The site on S-ribosylhomocysteine lyase poses a problem of mixed chemistry. Its strands display aliphatic and aromatic side chains right beside carboxylates and arginines, with helices and loops around them. A binder has to cover the nonpolar surface while leaving the neighboring charges either a partner or access to water.

Target sequence: MAEDKPVVESFQLDHTKVKAPYVRYIDTETGLHGDVISNYDLRLVQPNENAIPTGGLHTIEHTIAVLLRERIPGYIDCSPFGCRTGFHLLTWGEHSTEDVARALKESLEFIAYEATWDDVPATTIESCGNYRDHSLFTAKEWCKDILAKGISSDPFERRLV

Starting minibinder, 63 residues: RLPFREDMSPAQFRQYFYAAVAEAGGDPDDDSDDADGYTVYARFKLALAFYQSHDYRKALRFP

The two are predicted to dock like this:
């Protein structure tokens, strides 16, 4: 008997048991014709302990959208959680959490050590809803801290990529 | 009053989607990550992806 929709079971994550930073596979959605969209939790900071300051998060959001699109086949979207601890990633198809974690690591390395303002898209009053709320400095500092902890391909066991 | 149509632009589909969330009793502004599933914005992007691939029945399940 098929599941009606993933309402109750998909809300079972105990945020107190995860060890960020990590990539977590959440689930897939399969269309009528067999097309698959996958959902991943890119958790950058430990839930309930920290939150990325809004200017840094905003700059990471704009930059990571380009970097992950370049590295992940079938990229659809990557958007921040409201709690500012990470991002939802949507892709066509399925990718291992190891591959996603590696792409994320490479993207954060670019932000931390290579990026300039030229690499941050859509930072003008015309192209951004709050163009003043950006900080490349904060983005770099938080990316360095996240990278120093290591990005795990598993939310519960530290399996660093 | 925003009926579904197969010829909506992405912007019109967005208006349809968020109206449908509100009609279903959801909060269109909920970006909480307390759920193990999707934020409302993530559900919108998922629905839009299926809508643009012409899988309308699947797209309509996400509000």
């Amino acid at each position: 008997m098929a599941e009606d929709k993933p309402v109750v079971e998909s809300f079972q994550l105990d945020h107190t048991k995860v060890k960020a930073p990590y990539v977590r596979y959440i689930d897939t959605e399969t269309g009528l014709h067999g097309d698959v969209i996958s959902n991943y939790d890119l958790r950058l900071v430990q839930p309930n302990e920290n939150a990325i300051p809004t200017g840094g998060l905003h700059t990471i959001e704009h930059t990571i959208a380009v970097l992950l699109r370049e590295r992940i086949p079938g990229y659809i979207d990557c958007s921040p959680f409201g709690c500012r601890t990470g991002f939802h990633l949507l892709t066509w198809g399925e990718h291992s959490t190891e591959d996603v974690a590696r792409a994320l690591k490479e993207s954060l390395e670019f932000i931390a050590y290579e990026a300039t303002w030229d690499d941050v898209p859509a930072t003008t009053i015309e192209s951004c809803g709050n163009y003043r709320d950006h900080s490349l400095f904060t983005a770099k500092e938080w990316c360095k801290d996240i990278l120093a902890k290591g990005i795990s391909s598993d939310p519960f066991e530290r399996r660093l990529v | 009053r925003l009926p579904f149509r197969e010829d909506m632009s992405p912007a019109q589909f967005r208006q349809y989607f968020y109206a449908a969330v509100a009609e279903a009793g959801g909060d269109p502004d909920d970006d909480s990550d307390d759920a193990d599933g999707y934020t409302v914005y993530a559900r919108f992007k998922l629905a839009l992806a299926f809508y643009q691939s012409h899988d309308y029945r699947k797209a309509l399940r996400f509000p």

All structures here are computed, and so is every verdict on whether binding rises, falls or holds; nothing is measured. Each mutant is made from the best design so far, called the baseline, and compared with it.

## Mutant 1: D36W

Given D36W, the model expects diminished binding. In the baseline, the binder's loop residue D36 lies against target F11 and forms a salt bridge with target R24. With tryptophan there, the binder cannot be placed reliably. An indole offers more surface but no negative charge, so losing the partner for arginine is a plausible cost. D36 stays.

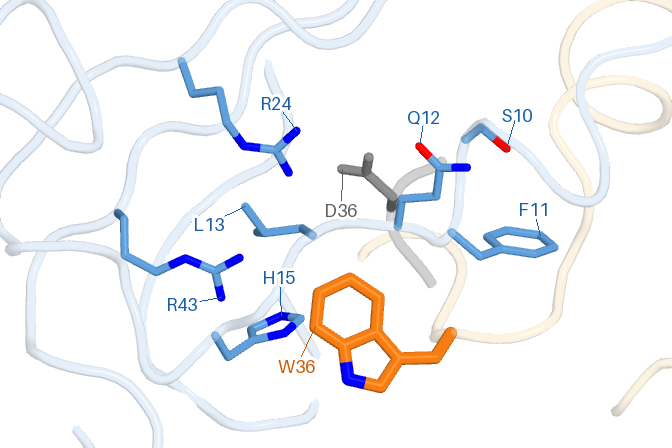
D36W overlaid on the baseline pose, with the old side chain gray, the new one orange and target residues, including F11 and R24, blue. The close-ups each come from a single predicted structure, whose polar contacts are dashed; the text counts only contacts that most of the models share.

## Mutant 2: L46Y+R57Y

L46Y+R57Y seems to lower predicted affinity. L46, on the binder's second helix, nestles among target E29, I37 and L90, while R57, on the third, touches target L32. The mutant has no dependable docked structure. Tyrosine may be too bulky for the space leucine fills, but the two replacements cannot be judged separately, and neither is kept.

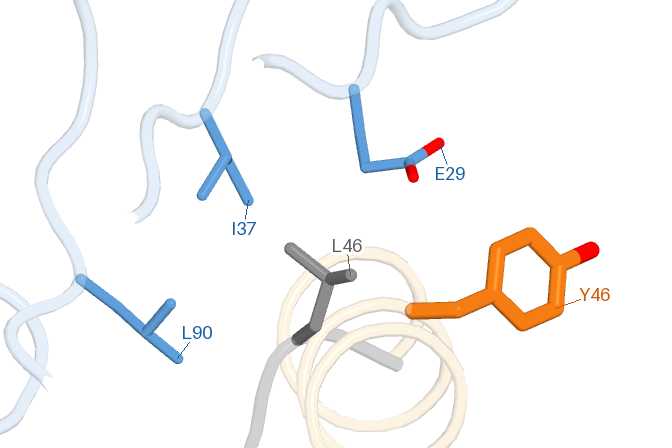
L46Y on the baseline pose, beside target E29, I37 and L90.

## Mutant 3: D55I+R61N

D55I+R61N likely disfavors complex formation, by the model's estimate. Binder D55, in the loop between the second and third helices, meets target G31 and L32 and hydrogen-bonds to the latter's backbone. Binder R61 has no consistent partner. The mutant's placement is uncertain, but an isoleucine side chain cannot make that hydrogen bond, which makes D55I the likelier culprit. The baseline stands.

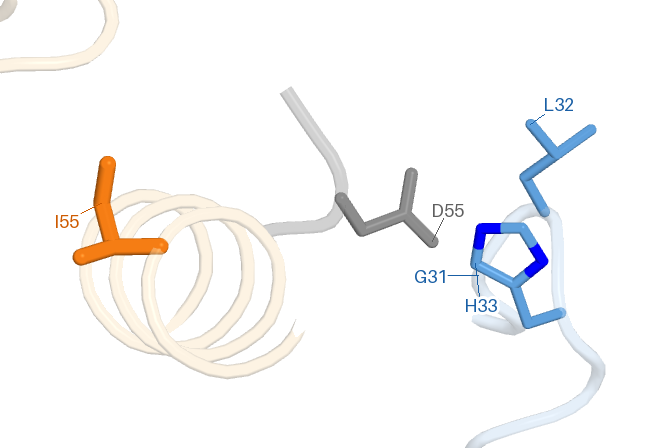
D55I overlaid near target G31, L32 and H33.

## Mutant 4: G37Y

The G37Y variant is predicted to engage the target less strongly than the baseline does. The binder's loop residue G37 hydrogen-bonds through its backbone to target H88, and no clear binding mode emerges with tyrosine. Glycine permits close approach and unusual backbone angles, either of which a ring could compromise. The replacement is dropped.

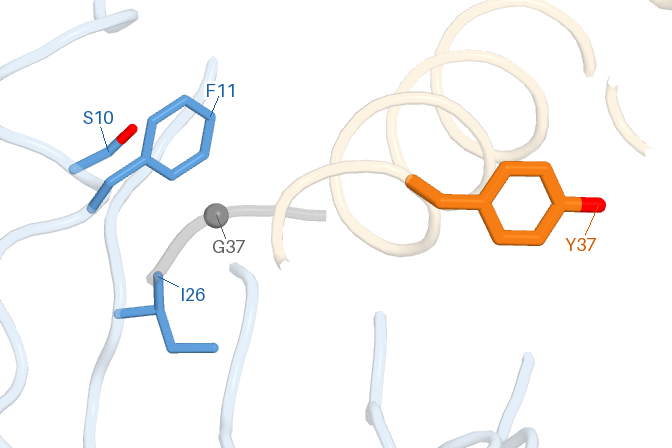
G37Y on the baseline pose, with target S10, F11 and I26.

## Mutant 5: G37T

The takeaway for G37T is that modelled binding deteriorates. Threonine is much smaller than tyrosine, yet it too leaves the complex poorly defined. Its branched side chain restricts the backbone, perhaps disfavoring the loop shape that reaches target H88. Glycine stays.

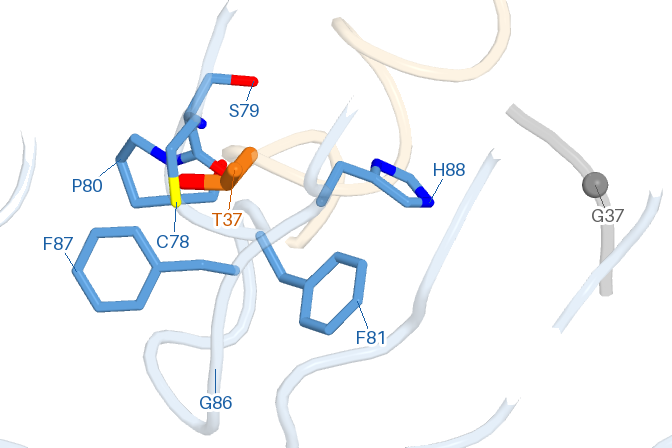
G37T overlaid among target S79, F81 and H88.

## Mutant 6: D36S+F50N

On this prediction, D36S+F50N would make binding weaker. F50, on the binder's second helix, covers a broad patch formed by target E29, T30, G31, I37 and W92. Asparagine is smaller and polar, while serine at binder position 36 removes the charge facing target R24. Either could hurt, and there is no trustworthy structure to distinguish them. Both are set aside.

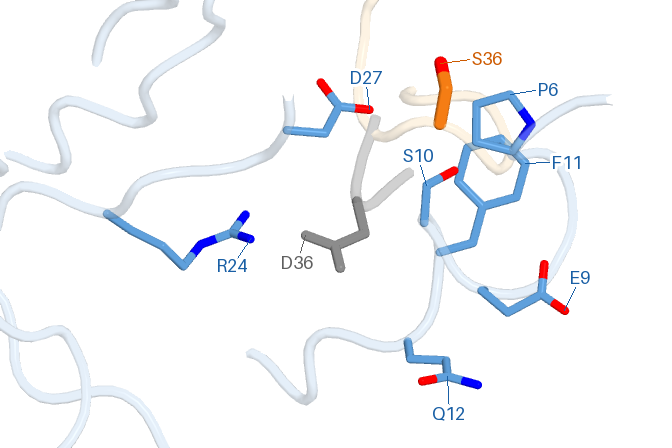
D36S on the baseline pose, near target S10, F11 and R24.

## Mutant 7: D33I+F62T

With D33I+F62T, the model expects poorer binding. Binder D33 sits in a loop against target C83, and F62, on the third helix, rests on target E29. The pair makes a charged loop position greasy and removes an aromatic face. The new contacts are unresolved, as is each replacement's share of the loss, and the baseline is unchanged.

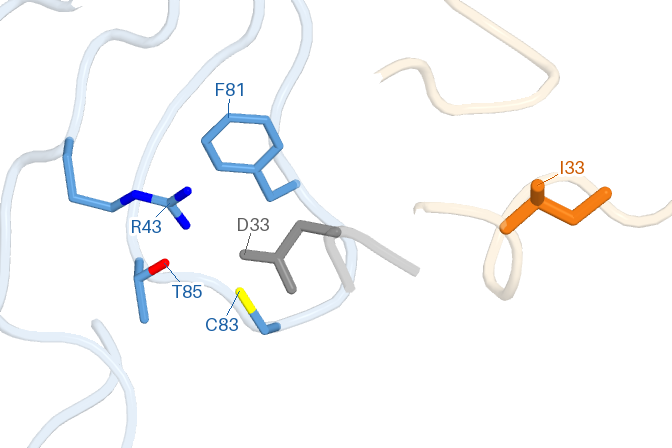
D33I overlaid beside target R43, F81, C83 and T85.

## Mutant 8: D33G

D33G appears to reduce computed affinity. Glycine removes the side chain from the binder residue next to target C83, and the model no longer settles on a docking. A more flexible loop may cost more to order on binding, though that is only an inference. D33 is retained.

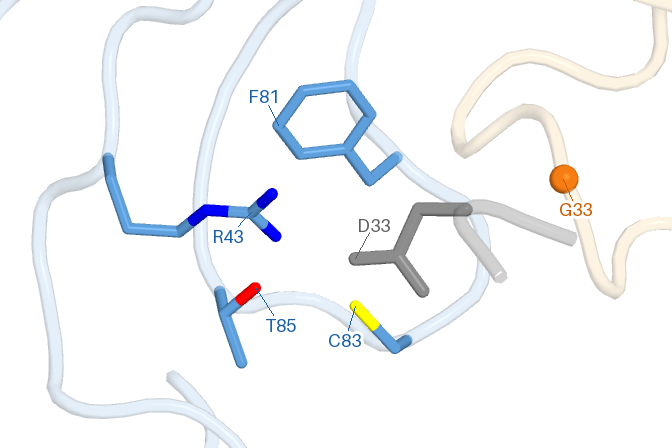
D33G on the baseline pose, with target F81 and C83.

## Mutant 9: K45G

K45G likely works against complex formation in the model. K45, on the binder's second helix, lies along target D77 and forms a salt bridge with it. Glycine gives up the charge and also tends to destabilize helices, so both effects may contribute. The mutant's bound geometry is uncertain, and lysine stays.

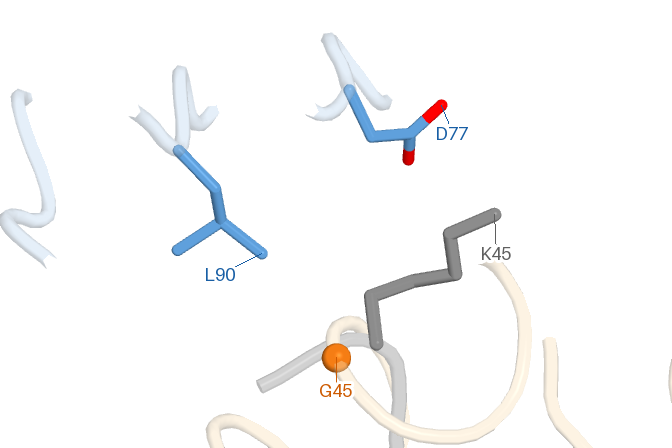
K45G with target D77 and L90.

## Mutant 10: K45A+A49I

The K45A+A49I variant is expected to hold the target less tightly than the baseline. Alanine suits a helix but, like glycine, cannot pair with target D77. One turn along, binder A49 fits against target I76 and W92, where isoleucine might be crowded. With two replacements and no reliable complex, this does not isolate the salt bridge's value. Neither goes forward.

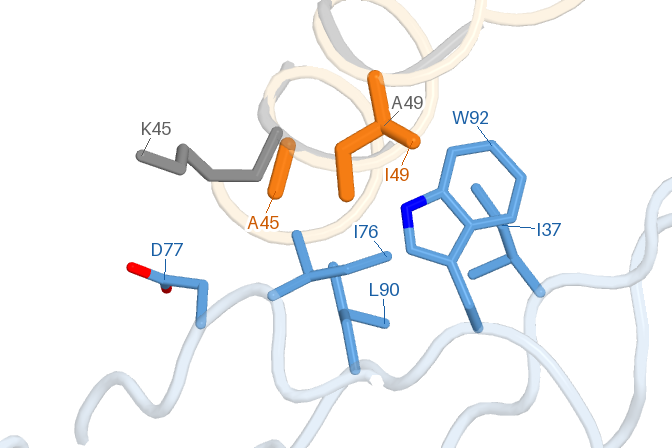
K45A+A49I overlaid near target I76, D77 and W92.

## Mutant 11: D34Y+G37I

For D34Y+G37I, the upshot is a decline in predicted binding. Binder D34 only grazes target H15, whereas G37 in the same loop makes the backbone bond to target H88. The mutant cannot be positioned with confidence. The earlier single replacements of G37 cast suspicion on isoleucine without clearing the tyrosine, and both are discarded.

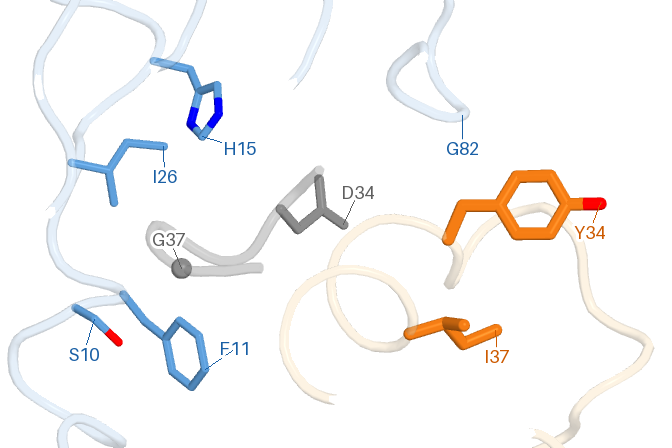
D34Y+G37I on the baseline pose, with target F11, H15 and I26.

## Mutant 12: G37Q

By this calculation, G37Q would weaken binding. Glutamine is flexible and polar, yet it also yields no convincing complex. Aromatic, branched and flexible side chains have now all fared poorly at binder position 37, suggesting that the loop needs glycine's small size or backbone freedom. The starting design remains the baseline.

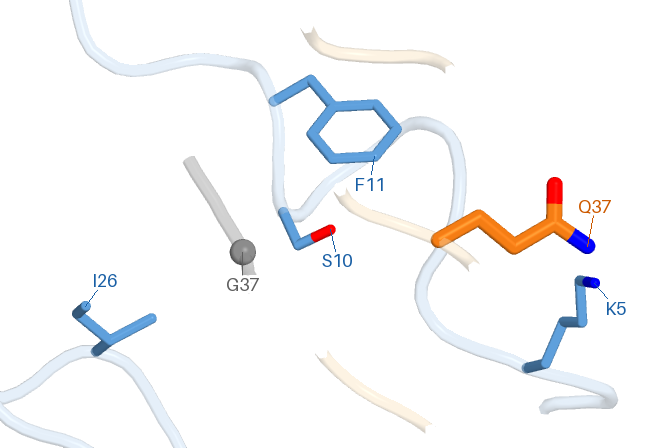
G37Q overlaid near target S10, F11 and I26.

## Mutant 13: R57E

Given R57E, the model expects improved binding. Glutamate on the binder's third helix touches target L32 just as arginine does, and elsewhere binder D33 loses its contact with target C83. These contacts do not explain the gain. One possibility is that a negative charge steadies a helix that also carries K58 and R61. R57E enters the baseline.

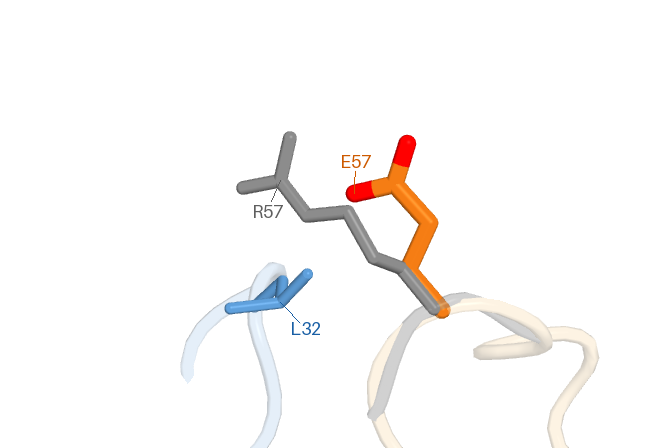
R57E beside target L32.

## Mutant 14: D55Y+F62V

D55Y+F62V seems to cut predicted affinity sharply. In the new baseline, binder D55 fits against target G31, L32 and H33 and keeps its hydrogen bond to the target backbone. Tyrosine probably cannot reproduce that short-range geometry, and valine offers target E29 less surface than binder F62 does. The mutant's arrangement is unresolved, so blame remains open. Neither replacement is kept.

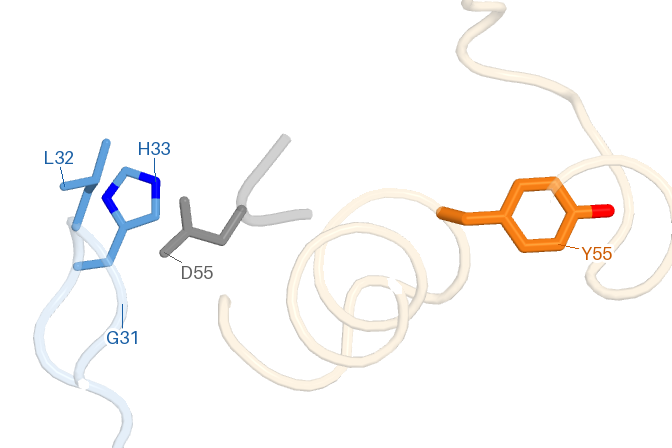
D55Y on the baseline pose, against target G31, L32 and H33.

## Mutant 15: A42V

A42V likely favors complex formation, as modelled. This position on the binder's second helix contacts target H88 before and after, and valine's two extra methyl groups may fill the space over the strand more fully. Elsewhere, binder Y41 gains a hydrogen bond to target D77. Binder Y38 loses contact with target H88, and a backbone hydrogen bond between binder D31 and target G82 disappears, so the benefit may involve a wider adjustment. A42V joins R57E in the baseline.

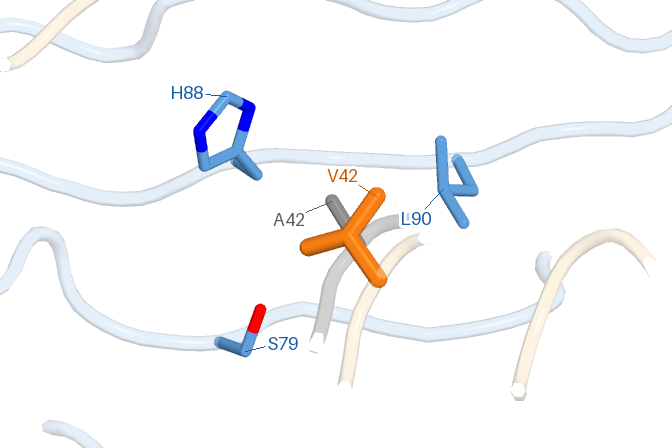
A42V with target S79, H88 and L90.

## Mutant 16: L46M+H54G

The L46M+H54G variant is predicted to engage the target more strongly than the baseline does. Methionine keeps leucine's target partners, E29, I37 and L90, and its unbranched chain may adapt to them more easily. The binder's loop position 54 only brushes target H33 as either histidine or glycine. Next door, binder D55 picks up contact with target H33, while binder F50 loses target T30. Glycine may let the loop settle, but neither replacement can be credited alone. Both are carried forward.

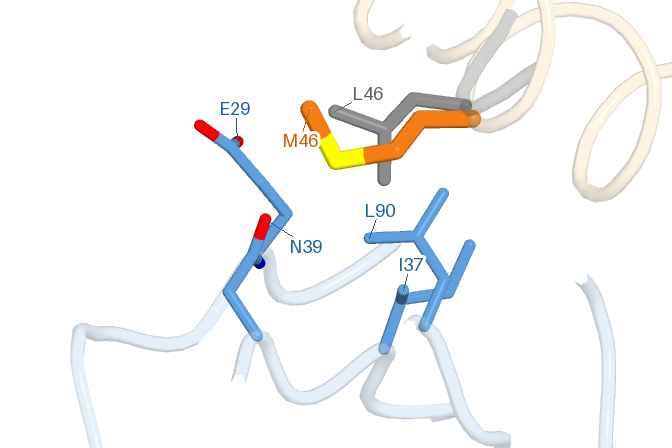
L46M among target E29, I37, N39 and L90.

## Mutant 17: D36S+M46E

The takeaway for D36S+M46E is that computed binding deteriorates badly. Binder D36, now resting on target S10, still pairs with target R24, and serine cannot supply that charge. Glutamate at binder position 46 would bring a carboxylate next to the target's acidic E29 and nonpolar I37 and L90. Both are plausible penalties, though no credible complex emerges to confirm them. The baseline holds.

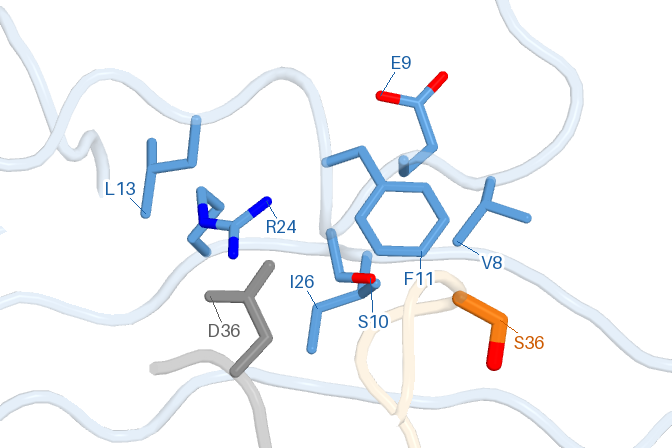
D36S overlaid near target S10, F11 and R24.

## Mutant 18: D55I

On this prediction, D55I would make binding much weaker. Tested without R61N, the replacement is enough on its own to leave the docking undetermined. Isoleucine might seem a match for target L32, but the result suggests that aspartate's hydrogen bond to that residue's backbone matters more than added nonpolar surface. D55 stays.

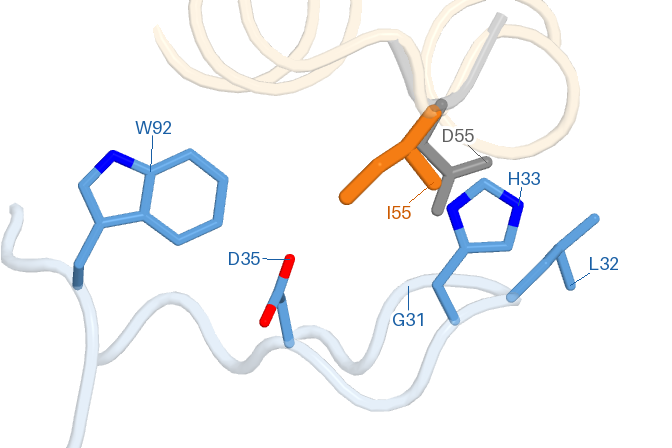
D55I on the baseline pose, with target G31, L32, H33 and W92.

## Mutant 19: D36F

Given D36F, the model expects reduced binding. Aspartate's contact with target S10 and salt bridge to target R24 give way to a ring that merely skims target I26. Binder Y41 also loses its hydrogen bond to target D77, and binder R61 its contact with target L32. As with tryptophan, an aromatic side chain appears to be a poor exchange for the ion pair. D36 is kept.

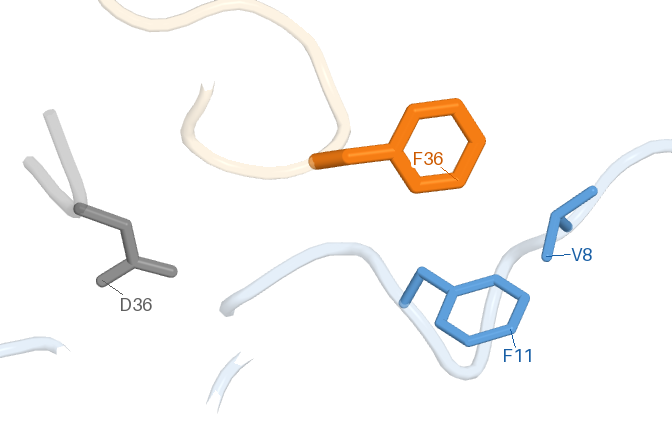
D36F near target V8 and F11, with the baseline binder laid onto the mutant's pose.

## What the site asks of a binder

The best design overall is mutant 16, which carries A42V+L46M+H54G+R57E. It is predicted to bind far better than the start, and its interface is modelled with confidence.

Final sequence: RLPFREDMSPAQFRQYFYAAVAEAGGDPDDDSDDADGYTVYVRFKMALAFYQSGDYEKALRFP

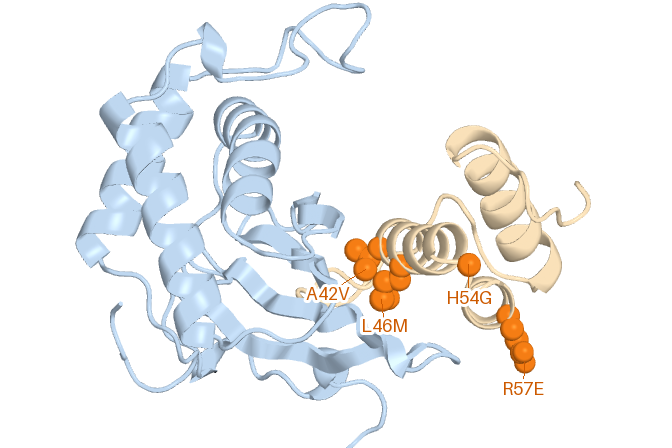
The whole final complex, with the target pale blue, the binder pale orange and the side chains that differ from the start as orange spheres.

The predictions favor a nonpolar face on the binder's second helix, laid across the target's strands. V42 meets target H88 and L90, M46 meets target I37 and L90, A49 sits against target I76 and W92, and F50 spreads over target I37 and W92. Valine is preferred to alanine at 42. The case for a flexible hydrophobe at 46, a small residue at 49 and an aromatic at 50 is less firm, because it rests on paired replacements.

Around that face, the predictions favor matched polar groups: binder D36 for target R24, binder K45 for target D77, and binder D55 for the backbone of target L32. Binder Y41 and K58 add polar links to target D77 and E29, respectively, though neither is varied. On the binder, glutamate is preferred to arginine at 57. Glycine outperforms every alternative tried at 37, even though its backbone bond is not among the final contacts.

The changes to avoid, on these predictions, are hydrophobic replacements of the binder's aspartates at 36 and 55, a side chain at 37, and glycine at 33 or 45. More tentatively, the same goes for a charge or bulky ring at 46 and the loss of phenylalanine at 50 or 62.